Side-chain replacements in a minibinder against a DUF4019 protein

The target is a DUF4019 domain-containing protein from Alphaproteobacteria.

Target sequence: MHRIATIIAAVALLAGCSMKADMDAGSKAIAAFHRDVDAGQYQKVWAESATDMKGSTPADRLAALLDAVHRKLGRFRSGSQVGFNDNVSGAGHTLSVTYEARYEKGAATEQFVFRMDGNRALLAGYHINSDALILG

Starting binder sequence: SKEVVKKKREAFVKFFKKSKELVKDMVKIALPILDDDDKKEFKKIMDDYFNTFDQLMNELEKSKSEETLDKVIDELFANQEKAFLKLLEMAQ

The predicted pose of the binder on its target:
């Protein structure tokens, strides 16, 4: 029986399958994030976030940022995940996503950090870069 | 936009190329351990995987729209899952 040999090759393929699952969870979390921000549900975004986010960012500070995004950029329209980093280490499991977003009033580059918890991606960090936030 | 499509294409090309190299390295480790009957079956599974992978990577590198990119990316992941499941069946 040569289970060890077949398991070695299967583990390499499983890593790709695990990445797909992580990316799908991240995609769902990003969609939910944009829906919640469009709906003005900023406290919900904070309440459902990872302990990382709650420990570093008070609820009112996150709400102020997300409200500014909503006021200055308008409604979310579309986006694409254009960069990924899936990190599994002694510090835990995080997924970083670079997201190119189109809002009613302009384009934005969004950086998401998710703490992976089973099949859920919990927001651990958020950053946004857009000319529309500066200029208008 | 063309820049967003290019960024996405480059990210996934890099990811799948790295994934292929890992699989190639693991196949090199696994192959000498197998007896002749298991070798034949394992080689068939992995040859099918690599042949499909190489075809899809060529399509990925030629992709010019996000719609085409997303379709090919899904097929690349499906190819990995298919090979993974076949190896699990072989291992029992």
């Amino acid at each position: 029986m040569h289970r060890i040999a077949t398991i070695i090759a299967a583990v390499a393929l499983l890593a790709g399958c695990s990445m797909k699952a992580d990316m799908d969870a991240g995609s769902k979390a990003i969609a939910a994030f944009h829906r919640d921000v469009d709906a003005g549900q900023y406290q919900k975004v904070w309440a459902e976030s990872a302990t990382d986010m709650k420990g570093s960012t008070p609820a009112d500070r996150l709400a102020a940022l997300l409200d500014a995004v909503h006021r200055k950029l308008g409604r979310f329209r579309s986006g694409s995940q254009v960069g990924f980093n899936d990190n599994v280490s002694g510090a835990g499991h995080t997924l970083s996503v670079t997201y190119e977003a189109r809002y009613e009033k302009g384009a934005a580059t969004e950086q998401f950090v998710f703490r992976m918890d089973g099949n859920r991606a919990l927001l651990a960090g958020y950053h946004i870069n857009s000319d529309a936030l500066i200029l208008g | 936009s063309k820049e967003v499509v290019k960024k996405k294409r480059e990210a996934f090309v890099k990811f799948f190329k790295k994934s292929k190299e890992l699989v190639k390295d693991m196949v090199k480790i696994a192959l000498p351990i197998l007896d002749d009957d298991d070798k034949k079956e394992f080689k068939k599974i992995m040859d099918d995987y690599f042949n499909t992978f190489d075809q899809l990577m060529n399509e990925l590198e030629k992709s010019k729209s996000e719609e085409t990119l997303d379709k090919v990316i899904d097929e690349l992941f499906a190819n990995q899952e298919k090979a993974f499941l076949k190896l699990l069946e072989m291992a029992q």

All structures and outcomes described here are computed predictions that have not been checked by measurement.

1. The first candidate introduces Val4→Thr/Asp38→Glu/Gln80→Met into the starting binder and ranks higher, becoming the template, the best design so far and the basis for further replacements. In helix 1, Thr4 keeps valine's contact with target Glu100 and adds a hydrogen bond. In helix 2, the longer Glu38 hydrogen-bonds to target His2, which aspartate only grazes. In helix 3, Met80 offers target Leu13 a less polar partner and also reaches Gly16, although binder Ala83 loses Leu13. This comparison does not separate the three contributions.

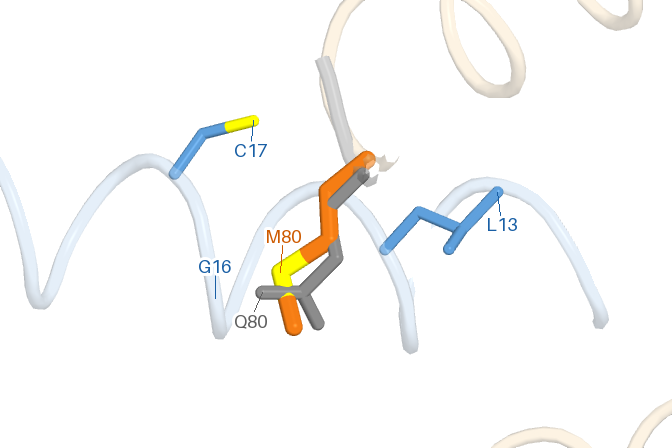
Gln80→Met, with the old side chain in gray, the new one in orange, and target Leu13, Gly16 and Cys17 in blue. In every panel, a dashed line is a polar contact in that particular model; a bond that most other predictions lack is treated as absent in the text.

2. Ser19→His is predicted to stabilize the complex and is carried forward. The small serine in helix 1 has no lasting contact with the target. Histidine lies against target Leu13 and Gly16 and hydrogen-bonds to the backbone of Ala12, while binder Val23 loses its contact with Ala12. Glycine leaves an open patch on the target helix, which plausibly suits a flat ring that can also bond to the backbone.

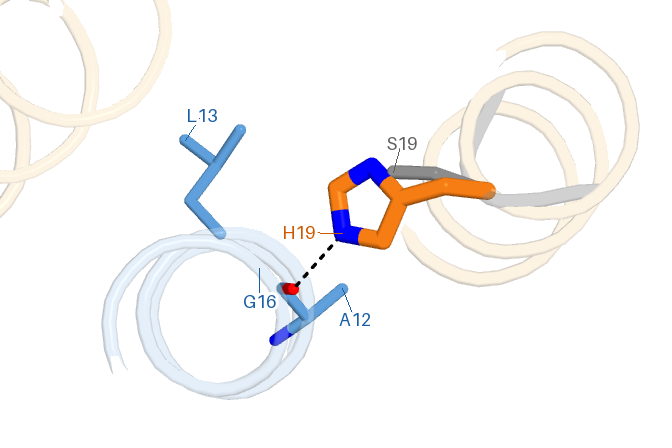
Ser19→His beside target Ala12, Leu13 and Gly16.

3. For Phe15→Leu/Leu34→Ala/Glu66→Phe, the predicted effect is neutral, and the template stays. Leu15 in helix 1 preserves the contact with target Met19, whereas Ala34, in the loop after that helix, scarcely reaches target Ala5. Phe66 in helix 3 trades a hydrogen bond to target Ser80 for packing against it. The replacements may each matter little, or their effects may cancel.

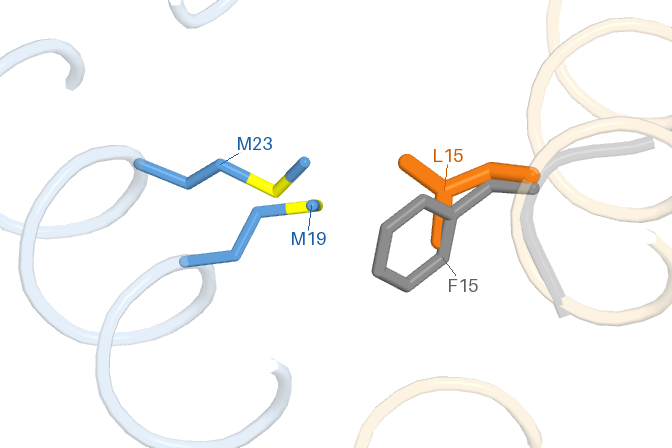
Phe15→Leu with target Met19 and Met23.

4. His19→Lys is expected to reduce affinity sharply and is not kept. Lysine only brushes target Ala12, Ala15 and Gly16, giving up histidine's backbone hydrogen bond and its packing against Leu13. Binder Phe42 also loses target Thr6. A flexible, charged chain appears to be a poor substitute for a compact ring on this nonpolar surface.

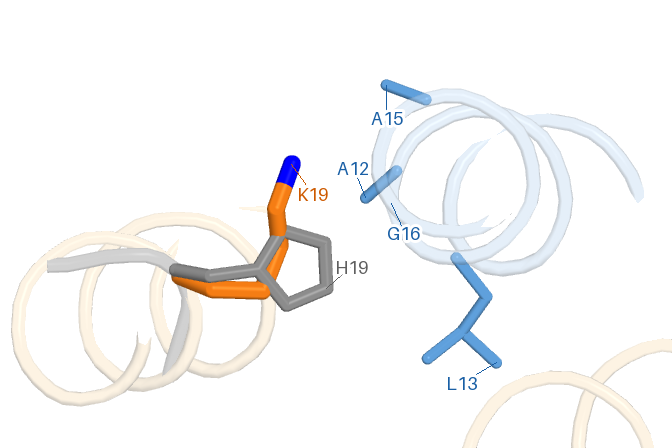
His19→Lys near target Ala12, Leu13, Ala15 and Gly16.

5. The candidate with Phe77→Tyr/Phe84→Tyr/Leu87→Arg, all in binder helix 3, ranks far lower than the template. Tyr77 retains target Lys20 but loses Gly16. Tyr84 meets target Ala12 in place of Ala10, Leu13 and Leu14, and Arg87 leaves target Ala9 and Ala10 for a marginal contact with Ile8. Binder His19, Ala30 and Leu34 lose contacts too. Two hydroxyls and a charge probably disturb this hydrophobic face, though no single replacement can be blamed.

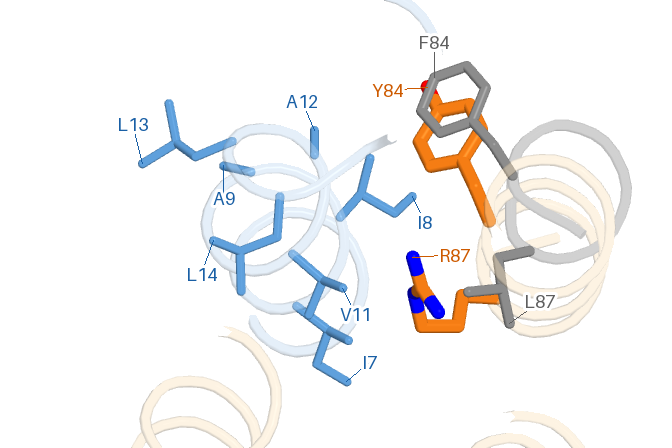
Binder Phe84→Tyr/Leu87→Arg with target residues including Ile8, Ala9, Ala12, Leu13 and Leu14.

6. Ile33→Ser leaves the ranking essentially unchanged and is not adopted. At the end of helix 1, isoleucine rests against target Ala5 and makes a backbone hydrogen bond to target His2. Serine keeps only a faint contact with Ala5, which suggests that these peripheral interactions contribute little.

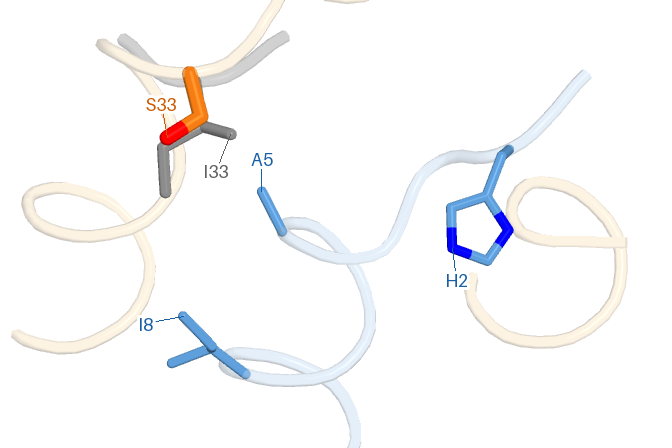
Ile33→Ser with target His2, Ala5 and Ile8.

7. Phe12→Val is predicted to destabilize the complex, so the template keeps phenylalanine. From helix 1, the ring spans target Met23, in a helix, and target Phe84, in a strand. Valine loses the former and hardly reaches the latter. The short, branched side chain is probably too small to bridge these two hydrophobic residues.

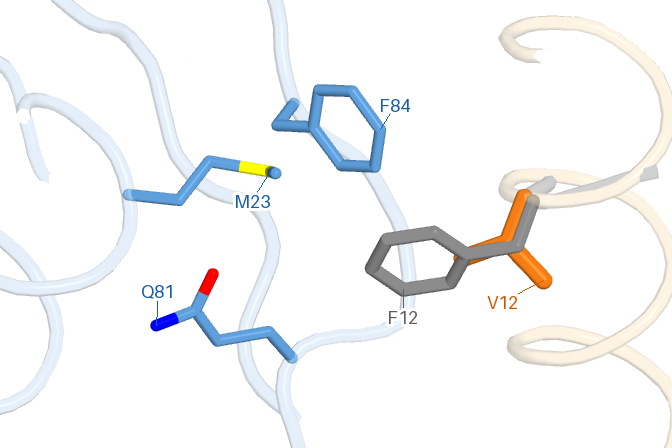
Phe12→Val facing target Met23, Gln81 and Phe84.

8. The predicted effect of Glu38→Asn/Phe77→Ile/Leu87→Gln is strongly negative. Asn38 still touches target His2 but without the hydrogen bond, and Ile77 moves from target Gly16 to Cys17 while keeping Lys20. Gln87 stays against target Ala9 and Ala10 and bonds to the Ala10 backbone. Binder His19 gains a bond to the target Gly16 backbone but loses Leu13. The new hydrogen bonds apparently do not make up for the altered nonpolar packing, although the individual effects are unresolved.

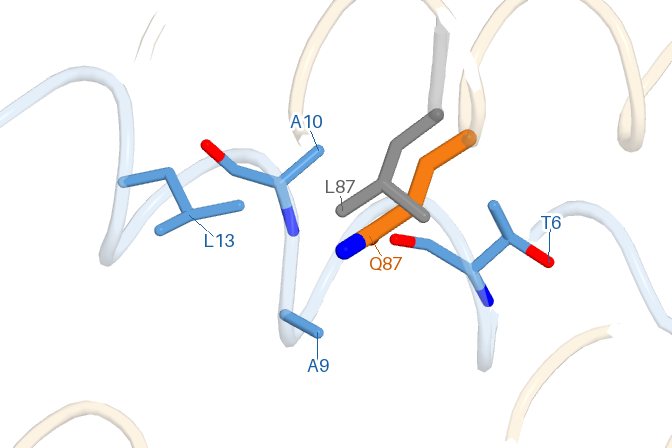
Leu87→Gln alongside target Thr6, Ala9, Ala10 and Leu13.

9. With His19→Val/Val23→Trp/Tyr49→Leu, the candidate ranks much lower. Val19 loses histidine's interactions and merely grazes target Ala15. Trp23 in helix 1 contacts target Ala12 and Ala15 instead of Leu13, and Leu49 in helix 2 also lets go of Leu13. The binder shifts on the target, with its Leu22 and Met26 leaving their former partners. Removing three neighbors of target Leu13 at once, while adding a bulky indole, may explain the displacement.

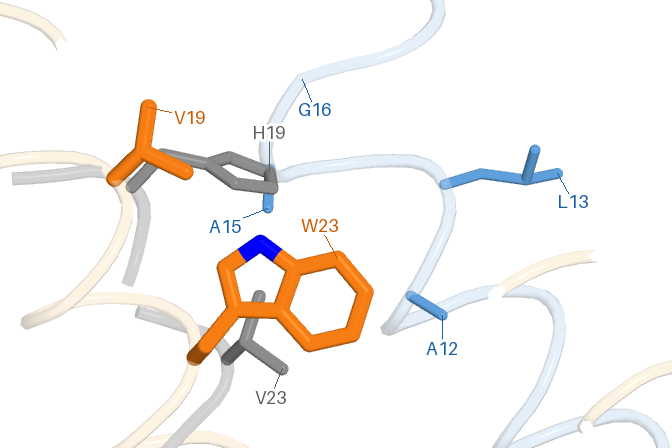
His19→Val/Val23→Trp with target Ala12, Leu13, Ala15 and Gly16.

10. Asp35→Asn makes no appreciable difference to predicted stability, and the template is retained. This loop residue goes from a glancing contact with target His2 to no persistent contact, while binder Ile33 picks up target Met1. The negative charge at position 35 seems dispensable.

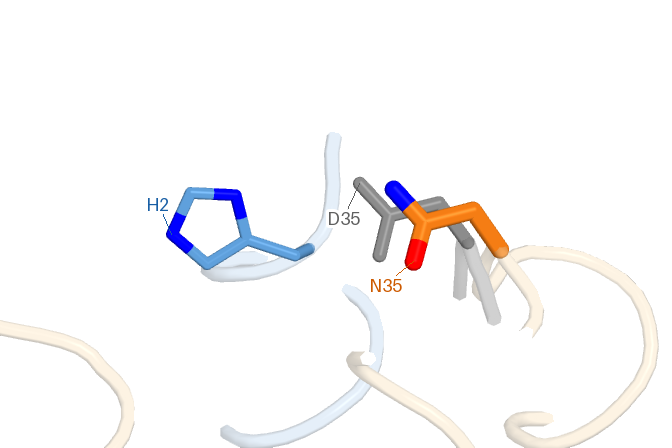
Asp35→Asn near target His2.

11. Phe77→Met is predicted to destabilize the complex severely. Methionine maintains the contact with target Lys20 but not Gly16, and binder His19 again loses target Leu13. The same losses accompany Tyr77 and Ile77 in candidates 5 and 8, but here the replacement stands alone. Hydrophobicity by itself seems insufficient, and the flat, unsubstituted phenyl ring may fit particularly well over the glycine.

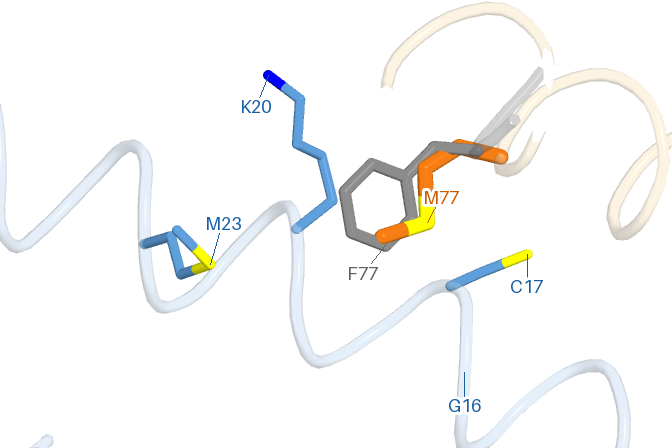
Phe77→Met with target Gly16, Cys17, Lys20 and Met23.

12. Thr4→Gln/Leu34→Arg/Phe84→Trp is expected to reduce affinity greatly. Gln4 touches target Val82 and Glu100 but lacks threonine's hydrogen bond. Arg34 exchanges packing against target Ala5 for hydrogen bonds to Thr6 and the His2 backbone. Binder Trp84 keeps target Ala10, Leu13 and Leu14, while target Thr6 loses binder Phe42 and gains Leu87 and Ala91. The contacts do not readily explain so large a drop; crowding by tryptophan is one possibility.

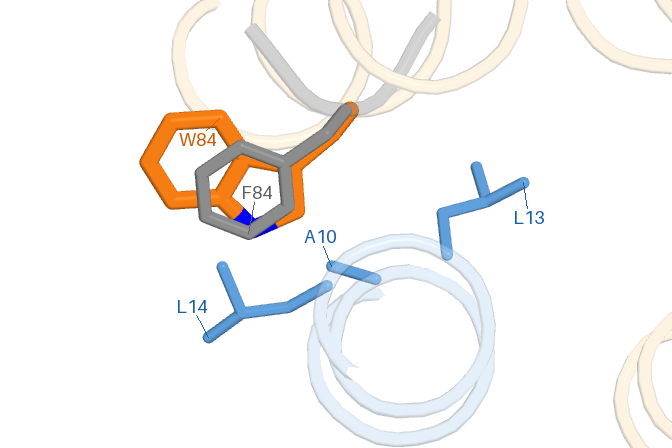
Binder Phe84→Trp against target Ala10, Leu13 and Leu14.

13. Phe42→Tyr ranks about level with the template and is not carried forward. In helix 2, phenylalanine contacts target Thr6 and Ala9, whereas tyrosine keeps only Thr6. Binder Met26 moves from target Ala12 to Ala9, a rearrangement that may help accommodate the added hydroxyl.

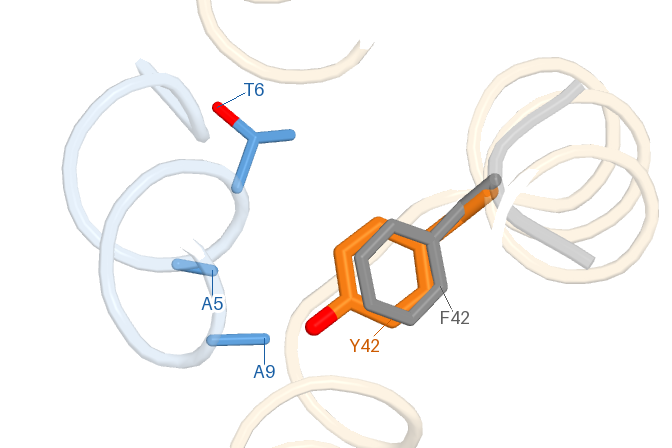
Phe42→Tyr beside target Ala5, Thr6 and Ala9.

14. Glu38→Asp, a return to the starting residue, has a neutral predicted effect, so Glu38 remains. Aspartate touches target His2 without hydrogen-bonding to it, and binder Ile33 gains target Met1. The bond thus appears to matter little, and the gain in candidate 1 more likely comes from Thr4, Met80 or both.

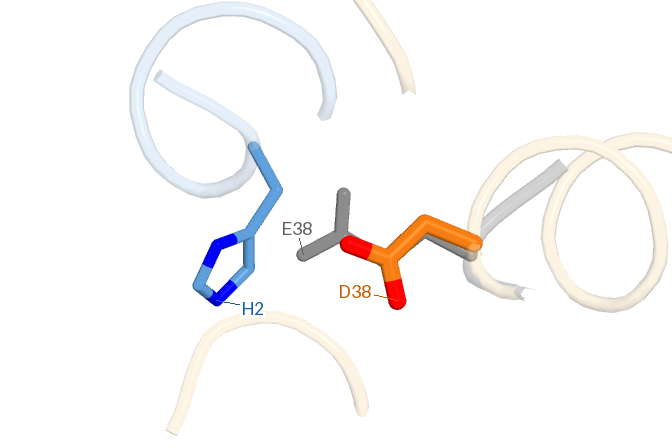
Glu38→Asp next to target His2.

15. Phe84→Leu in the binder is expected to enhance affinity, and this candidate becomes the template. Leucine contacts the same target residues as phenylalanine, namely Ala10, Leu13 and Leu14. Binder Ile33 gains target Met1, but that also occurs in neutral candidates 10 and 14, so the contacts do not explain the improvement. A smaller aliphatic side chain may simply nest better between the two target leucines.

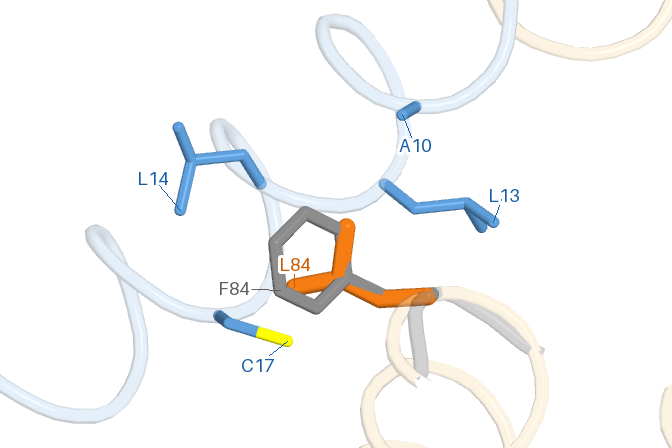
Binder Phe84→Leu with target Ala10, Leu13, Leu14 and Cys17.

16. For Lys7→Ile/Phe42→Tyr/Phe77→Gln, the predicted effect is large and negative. Ile7 in helix 1 retains target Val82 but cannot form lysine's salt bridge with target Glu100, and the bond from binder Thr4 to Glu100 also disappears. Tyr42 again loses target Ala9. Gln77 gives up packing against target Gly16 and Lys20, instead touching Cys17 and bonding to the backbone of Gly16 and Cys17. Because Tyr42 alone is neutral in candidate 13, the lost salt bridge and the lost ring at 77 are the likelier causes.

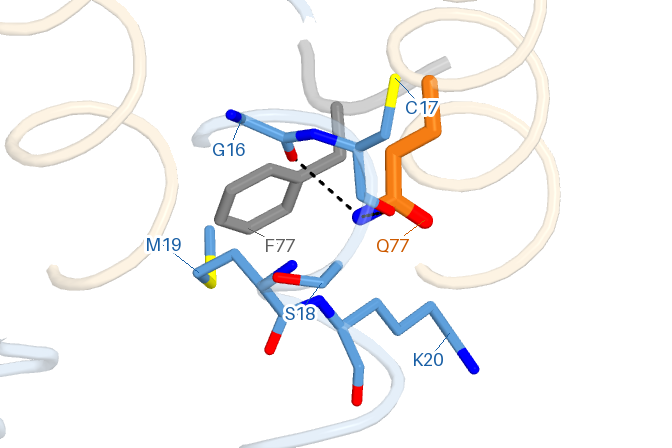
Phe77→Gln with target Gly16, Cys17, Ser18, Met19 and Lys20.

17. Leu34→Lys is predicted neither to stabilize nor to destabilize the complex, and the template stands. Leucine lies against target His2 and Ala5, whereas lysine finds no regular partner, and binder Ile33 loses target Met1. As at positions 33 and 35, contacts around this loop appear expendable, perhaps because a polar side chain can turn toward solvent.

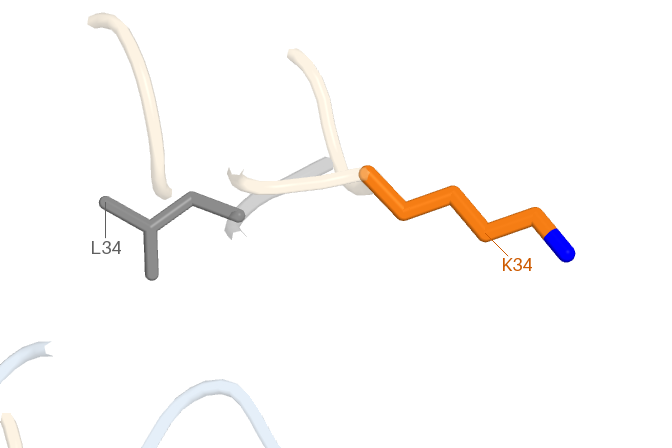
Leu34→Lys, with the old binder laid onto the new pose and no target residue close enough to be drawn.

18. The Leu84→Ile candidate ranks lower and is not kept. Isoleucine holds on to target Leu13 and Leu14 but loses Ala10. The two side chains are equal in size and similarly hydrophobic, so shape is the probable cause: branching next to the backbone may prevent isoleucine from covering the whole patch.

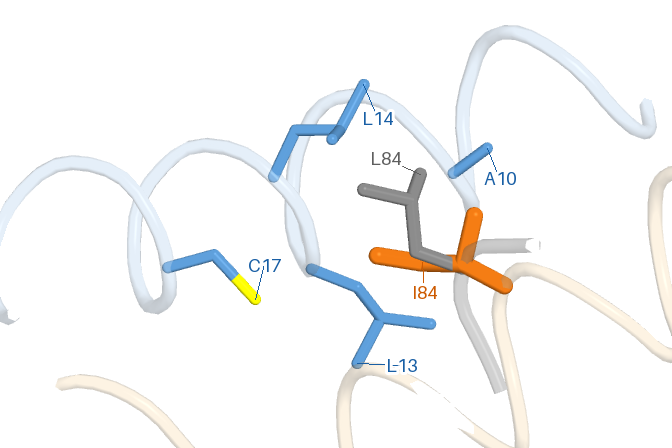
Leu84→Ile with target Ala10, Leu13, Leu14 and Cys17.

The best design overall is candidate 15, which carries Val4→Thr/Ser19→His/Asp38→Glu/Gln80→Met/Phe84→Leu. It ranks far higher than the starting binder, and its interface is predicted with confidence.

Final binder sequence: SKETVKKKREAFVKFFKKHKELVKDMVKIALPILDDDEKKEFKKIMDDYFNTFDQLMNELEKSKSEETLDKVIDELFANMEKALLKLLEMAQ

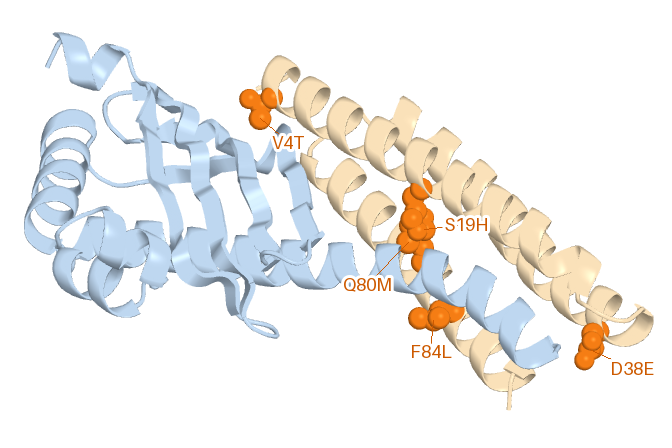
The whole final complex, with the target in pale blue, the binder in pale orange and the side chains that differ from the start as orange spheres.

The predictions favor a binder that closely fits the largely nonpolar target helix from Ala9 to Lys20, especially Leu13 and Gly16. Single replacements give the clearest support to three binder residues there: histidine at 19, which combines packing with a bond to the target backbone; phenylalanine at 77, over target Gly16 and Lys20; and leucine at 84, in preference to phenylalanine or isoleucine. Binder Val23, Tyr49, Met80 and Leu87 extend this hydrophobic face, although their evidence comes only from combined replacements.

Toward the target's strands, the predictions favor a large hydrophobic residue such as Phe12 to bridge target Met23 and Phe84. With less certainty, they support Thr4 and Lys7 as polar partners for target Glu100. Binder positions 33 to 35, 38 and 42 tolerate the single replacements tried. The changes to avoid are shrinking Phe12, removing the ring at 19 or 77 and, probably, placing polar or charged groups on the nonpolar face of helix 3, even where they add hydrogen bonds.